# A helical minibinder against a PA2817 family protein

A phenylalanine projects from one helix of the target, a PA2817 family protein from Aliamphritea, and the starting design, a 91-residue minibinder, gathers nonpolar side chains around its ring. The structures and binding effects described here all come from computation, with no laboratory measurement behind them.

Target sequence: MTPREEIAEAFRALESTLEKGLQATGSEDAIIAMQHRFENIYEAINANEDYVYLAQETIAHFFVMHPNLTHVIPRELLWRLGGSCLHFLTDDEIAEFTRQEEQLH

Starting binder sequence: SAMREFRRVLRRAKYVVNFIMLKLLHVIIDEPPEGEKEEVLAMVEAELDRLEEYIAELEELIEKHGLNEDTSELKIYFNFFKKVYEELKAQ

Folding the sequences together gives this model.
């Protein structure tokens, strides 16, 4: 199994577990919205595109909206998405990104 | 353009949201030793301040230019993260 196939399997497992948790609340709209977010992640993975930011955004949304389910998130997935071992944007990286954005014409 | 500047600040705010989320989840799920927990929470505190500044900047841009945008989602994230941060710090 390739690394990209492994990450997609991890997201599918996470989606399945989150769906079960959301079913307990009875919110069909929340389940449909979550499924749509995960479809976008799978599309990015399959297109060999950068899925990391999209996945982080999805997990942030889930964490905020359904905090009682935070324990279903696998440690390995958090590590891959930038846990304690991965850097996040420093002030210098934000400044560099801003320069690149300002140069888009 | 005003919308280009708004989107630039919004993107920065969203990166900060993701950073805070990952660090808070690290504390909750991995349960790091006390020294590491304190260091991570100090980073979270600094980034919460930065997120608050970005939200204020976005609101200023909306008001100044009459943009059809809002910051309600970012405020929901900020308030939730602040609450989680305070709970973890008090442990």
């Amino acid at each position: 199994m390739t690394p990209r196939e492994e990450i997609a399997e991890a997201f599918r497992a996470l989606e399945s577990t989150l769906e079960k948790g959301l079913q307990a609340t009875g919110s069909e709209d929340a389940i449909i919205a979550m499924q749509h977010r995960f479809e976008n992640i799978y599309e990015a993975i399959n297109a060999n595109e950068d899925y990391v930011y999209l996945a982080q955004e999805t997990i942030a949304h889930f964490f905020v909206m359904h905090p009682n389910l935070t324990h279903v998130i696998p440690r390995e997935l958090l590590w891959r998405l930038g846990g304690s071992c991965l850097h996040f944007l420093t002030d210098d990286e934000i400044a560099e990104f801003t320069r690149q954005e300002e140069q888009l014409h | 353009s005003a919308m280009r500047e708004f989107r630039r600040v919004l993107r920065r705010a969203k990166y900060v949201v993701n950073f805070i989320m990952l660090k808070l989840l690290h504390v909750i799920i991995d349960e790091p030793p006390e020294g590491e927990k304190e260091e991570v929470l100090a980073m979270v505190e600094a980034e919460l301040d930065r997120l608050e500044e970005y939200i204020a900047e976005l609101e200023e841009l909306i008001e100044k230019h009459g943009l059809n945008e809002d910051t309600s989602e970012l405020k929901i994230y900020f308030n939730f993260f602040k609450k989680v941060y305070e709970e973890l710090k008090a442990q």

That ring is the target's Phe63. Binder helix 1 runs past it, stretching from target Phe97 and Glu101 at one end to target Arg75 and Leu78 at the other, while binder helix 3 covers target Phe63, Val64 and Pro67. All mutations are in the binder. Each mutant is compared with the parent, the best design up to that point.

## The flanks of the interface

The first mutant is F19Q+Y77S. The binder's Phe19, on helix 1, rests against target Phe88, and its Tyr77, on helix 3, against target Val64. The pair is predicted to diminish binding sharply, and no reliable bound structure emerges. Trading aromatic rings for smaller polar groups probably strips away nonpolar contact, though the two effects cannot be separated.

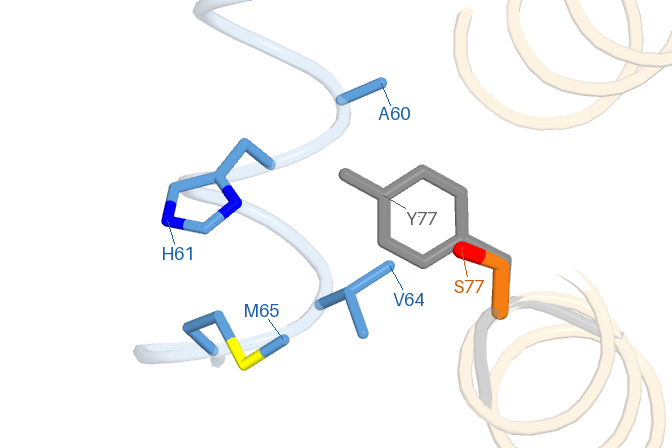
Y77S overlaid on the parent's pose near target Ala60, His61, Val64 and Met65, with the old side chain gray, the new one orange and the target's residues blue. Throughout, dashed lines are the polar contacts of just the one model drawn; a bond that most other predictions lack is treated as absent in the text.

H26W+M43R alters binder His26 on helix 1 and Met43 on helix 2, neither of which touches the target consistently. Predicted binding is essentially unchanged, so the parent stays. The new tryptophan meets target Trp79 and the arginine grazes target Leu89, while binder Tyr15 loses its contact with that leucine. The gains and the loss may cancel.

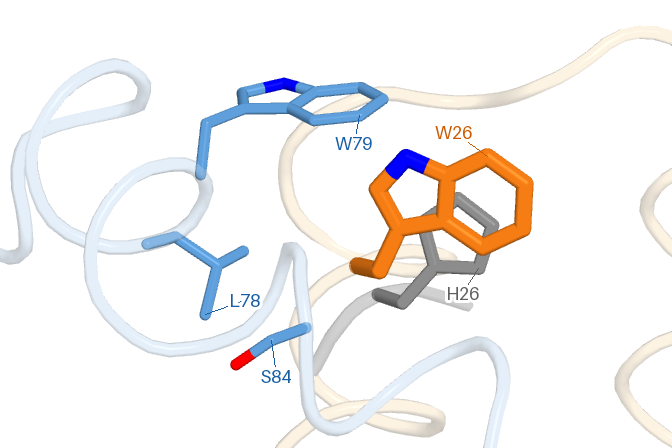
H26W with target Leu78, Trp79 and Ser84.

In K23R+F80H, the outgoing helix 1 lysine only brushes target Gly83 and Ser84, whereas the helix 3 phenylalanine lies against target Phe63, Val64 and Pro67. This mutant also leaves predicted binding about where it was, and is set aside. Binder Arg23 hydrogen-bonds to the backbone of target Cys85. Binder His80 keeps the old ring's partners and adds a hydrogen bond to the backbone of target Phe63, suggesting that a more polar flat ring can serve here.

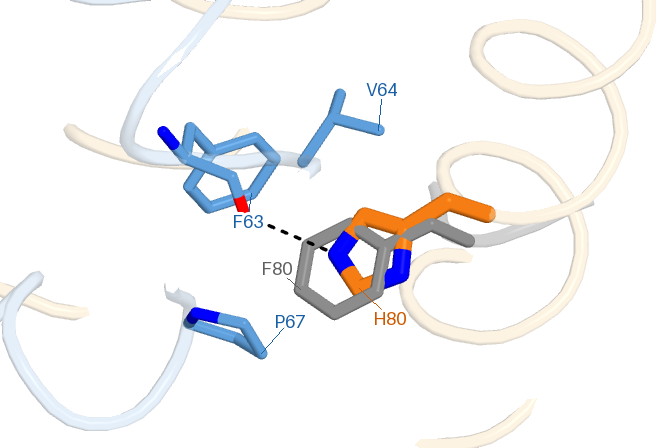
F80H with target Phe63, Val64 and Pro67.

## The central face of helix 1

L25V+H26W pairs the tryptophan substitution with a shortening of binder Leu25, which sits among target Phe63, Thr70, Ile73 and Leu78. Together they are predicted to boost binding, and the mutant becomes the parent. Binder Val25 retains these partners except Ile73, which binder Ile29 picks up. Binder Trp26 now lies on target Leu78 and Leu89, although the salt bridge from binder Lys14 to target Glu57 disappears. A smaller hydrophobic side chain may let the helix settle differently and give the tryptophan a better seat, but neither mutation is tested alone.

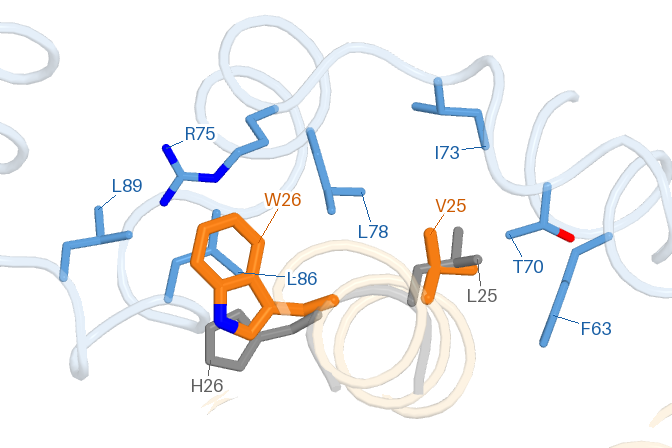
L25V+H26W with target Phe63, Thr70, Ile73, Arg75, Leu78, Leu86 and Leu89.

One helical turn away, M21A trims a methionine that spreads across target Gln56, Ile59, Ala60 and Phe63. The mutation is predicted to boost binding and is carried forward. Binder Ala21 touches only target Ala60, and binder Leu22 takes over the contact with target Ile59. Binder Asn18 loses its hydrogen bond to target Gln56, and binder Trp26 eases off target Leu78. A tally of contacts would not explain the gain. Perhaps the methionine crowds the two helices, while alanine, an excellent helix former, lets them fit closely.

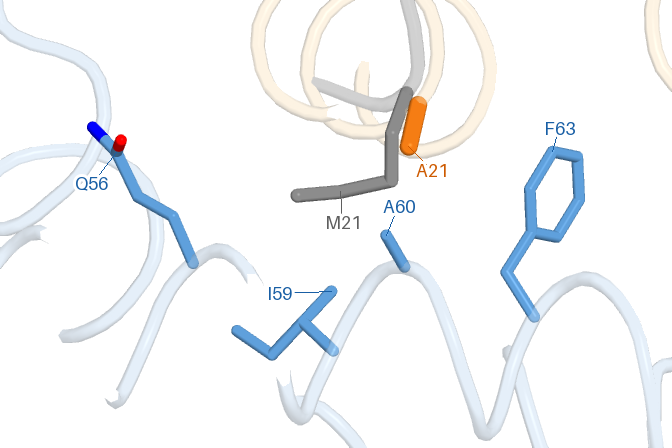
M21A with target Gln56, Ile59, Ala60 and Phe63.

V25N places an amide where the binder's valine contacts target Phe63, Thr70 and Leu78. Predicted binding diminishes drastically, leaving no trustworthy pose, and the valine is retained. Asparagine is close to valine in size, so polarity is the likely problem: an amide buried in this largely nonpolar pocket gives up water with little in return.

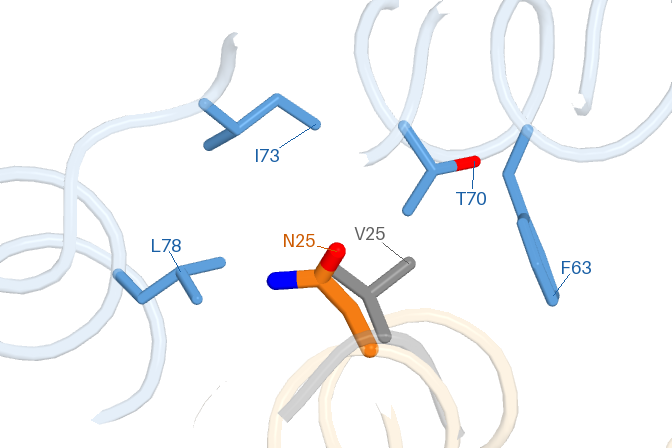
V25N overlaid on the parent's pose, with target Phe63, Thr70, Ile73 and Leu78.

## Helix 2 and the target's loop

M43R now appears alone, replacing a binder methionine that has no lasting contact with the target. It makes no appreciable difference to predicted binding and is not kept. The arginine does lie along target Phe88 and hydrogen-bond to the backbone of target Leu89. At the edge of an interface, such bonds may merely replace those made with water.

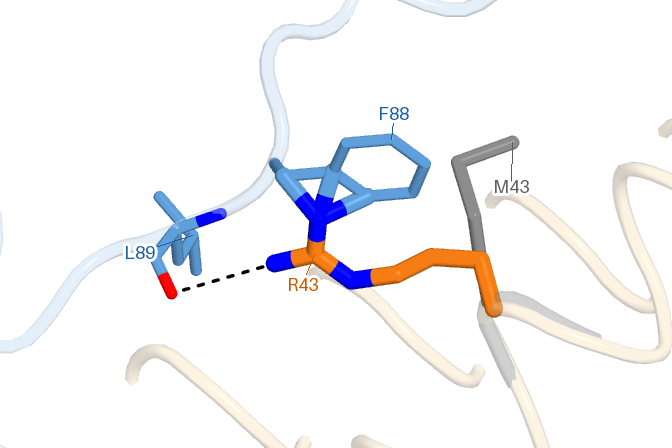
M43R with target Phe88 and Leu89, the parent binder overlaid on the new pose.

## Helices 1 and 3 around the aromatic patch

L22S+I76Y changes binder Leu22, which nestles against target Gln56, Ile59 and Leu81, and binder Ile76, which just reaches target Val64 from helix 3. The combination is predicted to diminish binding severely. With no dependable pose to inspect, a reasonable guess is that serine leaves a hydrophobic space unfilled, although the bulky tyrosine may also interfere.

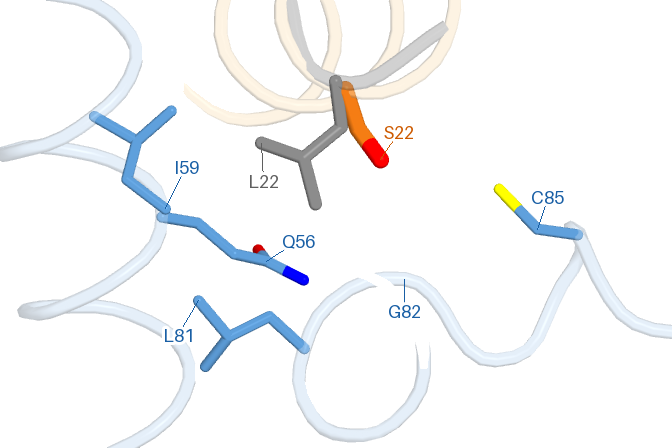
L22S overlaid on the parent's pose, with target Gln56, Ile59, Leu81, Gly82 and Cys85.

F80Y+F81W enlarges neighboring rings on binder helix 3. Both phenylalanines contact target Phe63 and Val64, and the first also reaches target Pro67. Here too the mutations are predicted to diminish binding greatly, and the complex cannot be modelled with confidence. There may be no room for the added hydroxyl, the larger indole, or both.

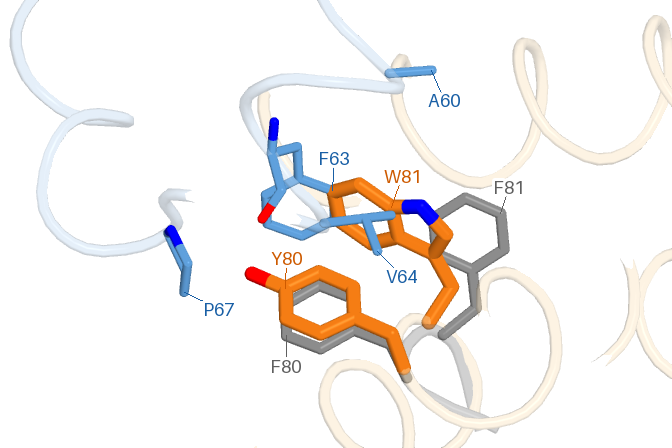
F80Y+F81W overlaid on the parent's pose, with target Ala60, Phe63, Val64 and Pro67.

W26V+F80V shrinks binder Trp26, by now only skimming target Leu78, and binder Phe80, with its hold on target Phe63, Val64 and Pro67. The mutant is predicted to diminish binding, and the parent stands. Binder Val26 finds target Cys85 and Phe88, but binder Val80 keeps only target Val64. Since histidine preserves the contacts at position 80, the loss of a flat ring is a plausible cause, though the change at position 26 may contribute.

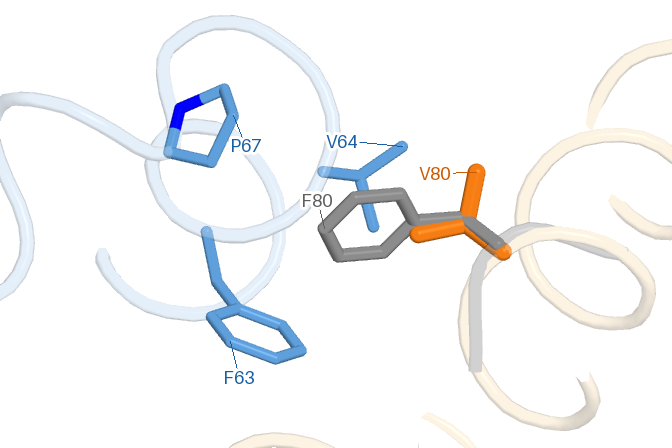
F80V with target Phe63, Val64 and Pro67.

On helix 1, N18D+L24F replaces an asparagine lying against target Gln56 and a leucine lying against target Phe63. A large loss of binding is predicted, with no convincing pose. Aspartate would bring a negative charge near target Glu57, and phenylalanine could crowd the target's own ring. Either might be responsible.

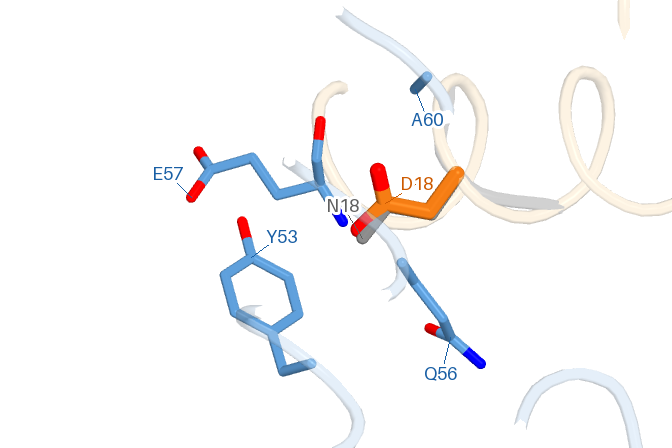
N18D overlaid on the parent's pose, with target Tyr53, Gln56, Glu57 and Ala60.

V25H+F80P alters both sides of the target's Phe63: binder Val25 also touches target Thr70 and Leu78, and binder Phe80 also touches target Val64 and Pro67. The pair is predicted to diminish binding steeply, and the binder finds no well-defined placement. Histidine puts polar atoms into the pocket that disfavors asparagine, while proline, lacking a backbone amide hydrogen, could distort helix 3.

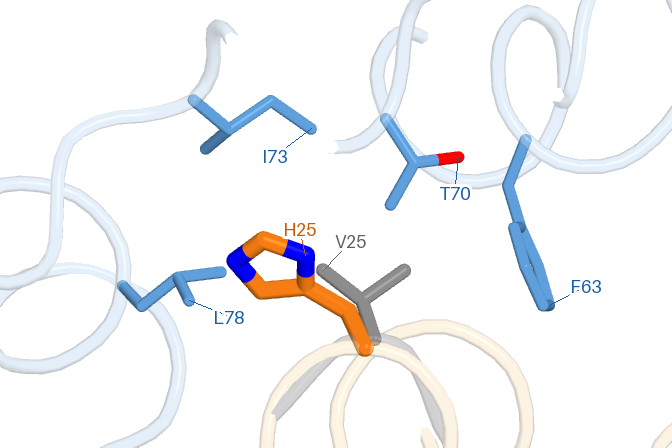
V25H overlaid on the parent's pose, with target Phe63, Thr70, Ile73 and Leu78.

V25W+F80M replaces the same binder residues, with the same original contacts, by hydrophobic side chains. Predicted binding again diminishes heavily, and the pose is uncertain. Tryptophan is probably too large for a pocket that accepts leucine and valine, but the simultaneous loss of the ring at position 80 prevents a firm assignment. None of these mutations enters the parent.

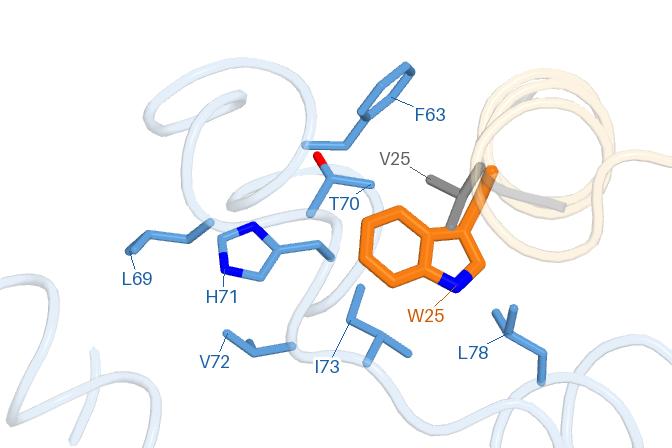
V25W overlaid on the parent's pose, with target Phe63, Leu69, Thr70, His71, Val72, Ile73 and Leu78.

## The length of helix 1 and its polar rim

L22M+E39S exchanges the binder leucine that contacts target Gln56, Ile59 and Leu81, along with a helix 2 glutamate that has no regular target partner. Predicted binding holds steady, and the parent is unchanged. Binder Met22 keeps the leucine's contacts and extends to target Leu78, while binder Ser39 remains uninvolved. Set beside the mutant carrying serine at position 22, this suggests that the position needs hydrophobic bulk more than one exact shape.

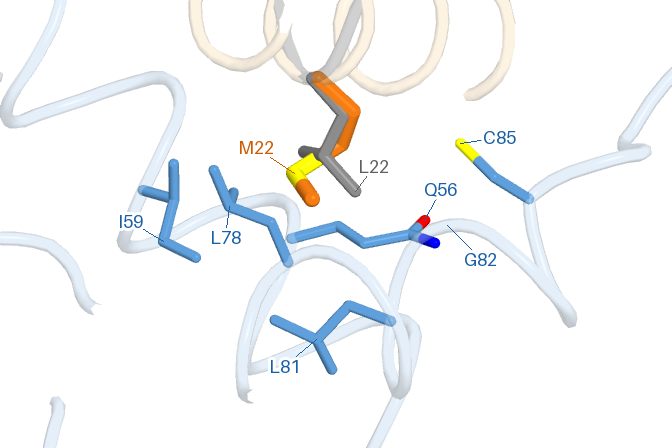
L22M with target Gln56, Ile59, Leu78, Leu81, Gly82 and Cys85, the parent binder overlaid on the new pose.

F19R replaces a binder phenylalanine that, in this parent, no longer makes a consistent target contact. The predicted effect is neutral, and the mutation is dropped. Binder Arg19 leans on target Leu89, and a salt bridge appears between binder Arg50 and target Asp91. The ring thus seems dispensable, which hints that Y77S drives the loss in F19Q+Y77S, although both the parent and the replacement differ.

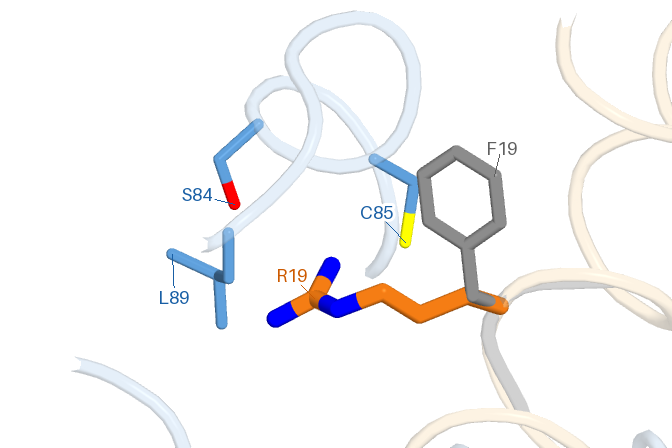
F19R with target Ser84, Cys85 and Leu89, the parent binder overlaid on the new pose.

V17R+D30S changes binder Val17, which is in faint contact with target Ala60, and binder Asp30, which forms a salt bridge with target Arg75. The mutant is predicted to boost binding and becomes the parent. Binder Arg17 hydrogen-bonds to target Tyr53 and lies along target Glu57, forming a salt bridge with it. Binder Ser30 scarcely reaches target Arg75. Elsewhere, binder Trp26 regains target Leu78, and binder Tyr77 spreads onto target Ala60 and His61. A long, positive side chain suits the unpaired glutamate and may explain the gain, but its effect is not isolated from the serine's.

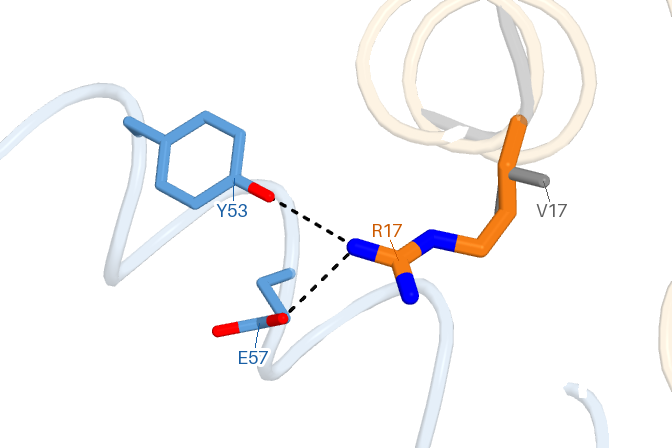
V17R with target Tyr53 and Glu57, the parent binder overlaid on the new pose.

## The assembled interface

The best design overall carries V17R+M21A+L25V+H26W+D30S. Its interface is modelled with confidence, and it is predicted to bind far better than the starting design.

Final binder sequence: SAMREFRRVLRRAKYVRNFIALKLVWVIISEPPEGEKEEVLAMVEAELDRLEEYIAELEELIEKHGLNEDTSELKIYFNFFKKVYEELKAQ

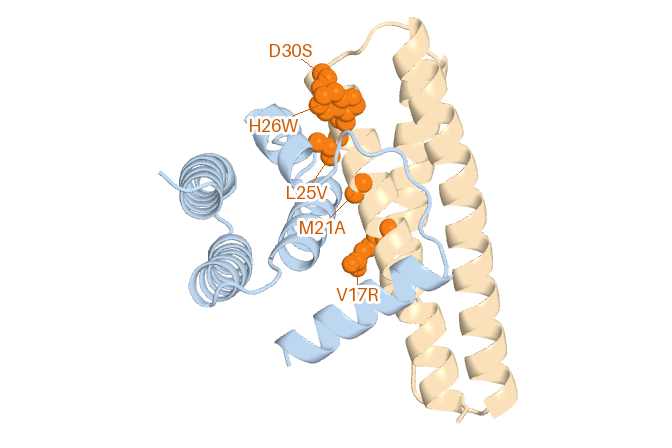
The whole final complex, with the target pale blue, the binder pale orange and the side chains that differ from the start as orange spheres.

The predictions favor a close-fitting hydrophobic collar around the target's Phe63, supplied by binder Leu24, Val25, Ile28, Phe80, Phe81 and Val84. Binder position 25 suits a compact aliphatic side chain, position 21 a small one opposite target Ala60, and position 22 a leucine or methionine against target Ile59 and Leu81. On helix 3, a flat ring at position 80 and the tyrosine at 77 cover the surface around target Val64.

Around this core, the favored design sets binder Arg17 against target Tyr53 and Glu57, binder Tyr15 against target Phe97 and Glu101, and binder Trp26 against target Leu78. Binder positions 19 and 43 appear tolerant, and the salt bridge to target Arg75 can be given up. The predictions argue most directly against a polar side chain at binder position 25. From paired mutations, they also caution against shrinking position 22 or 77 to serine, placing negative charge near target Glu57, putting proline in helix 3, and forcing larger rings into the space around target Phe63.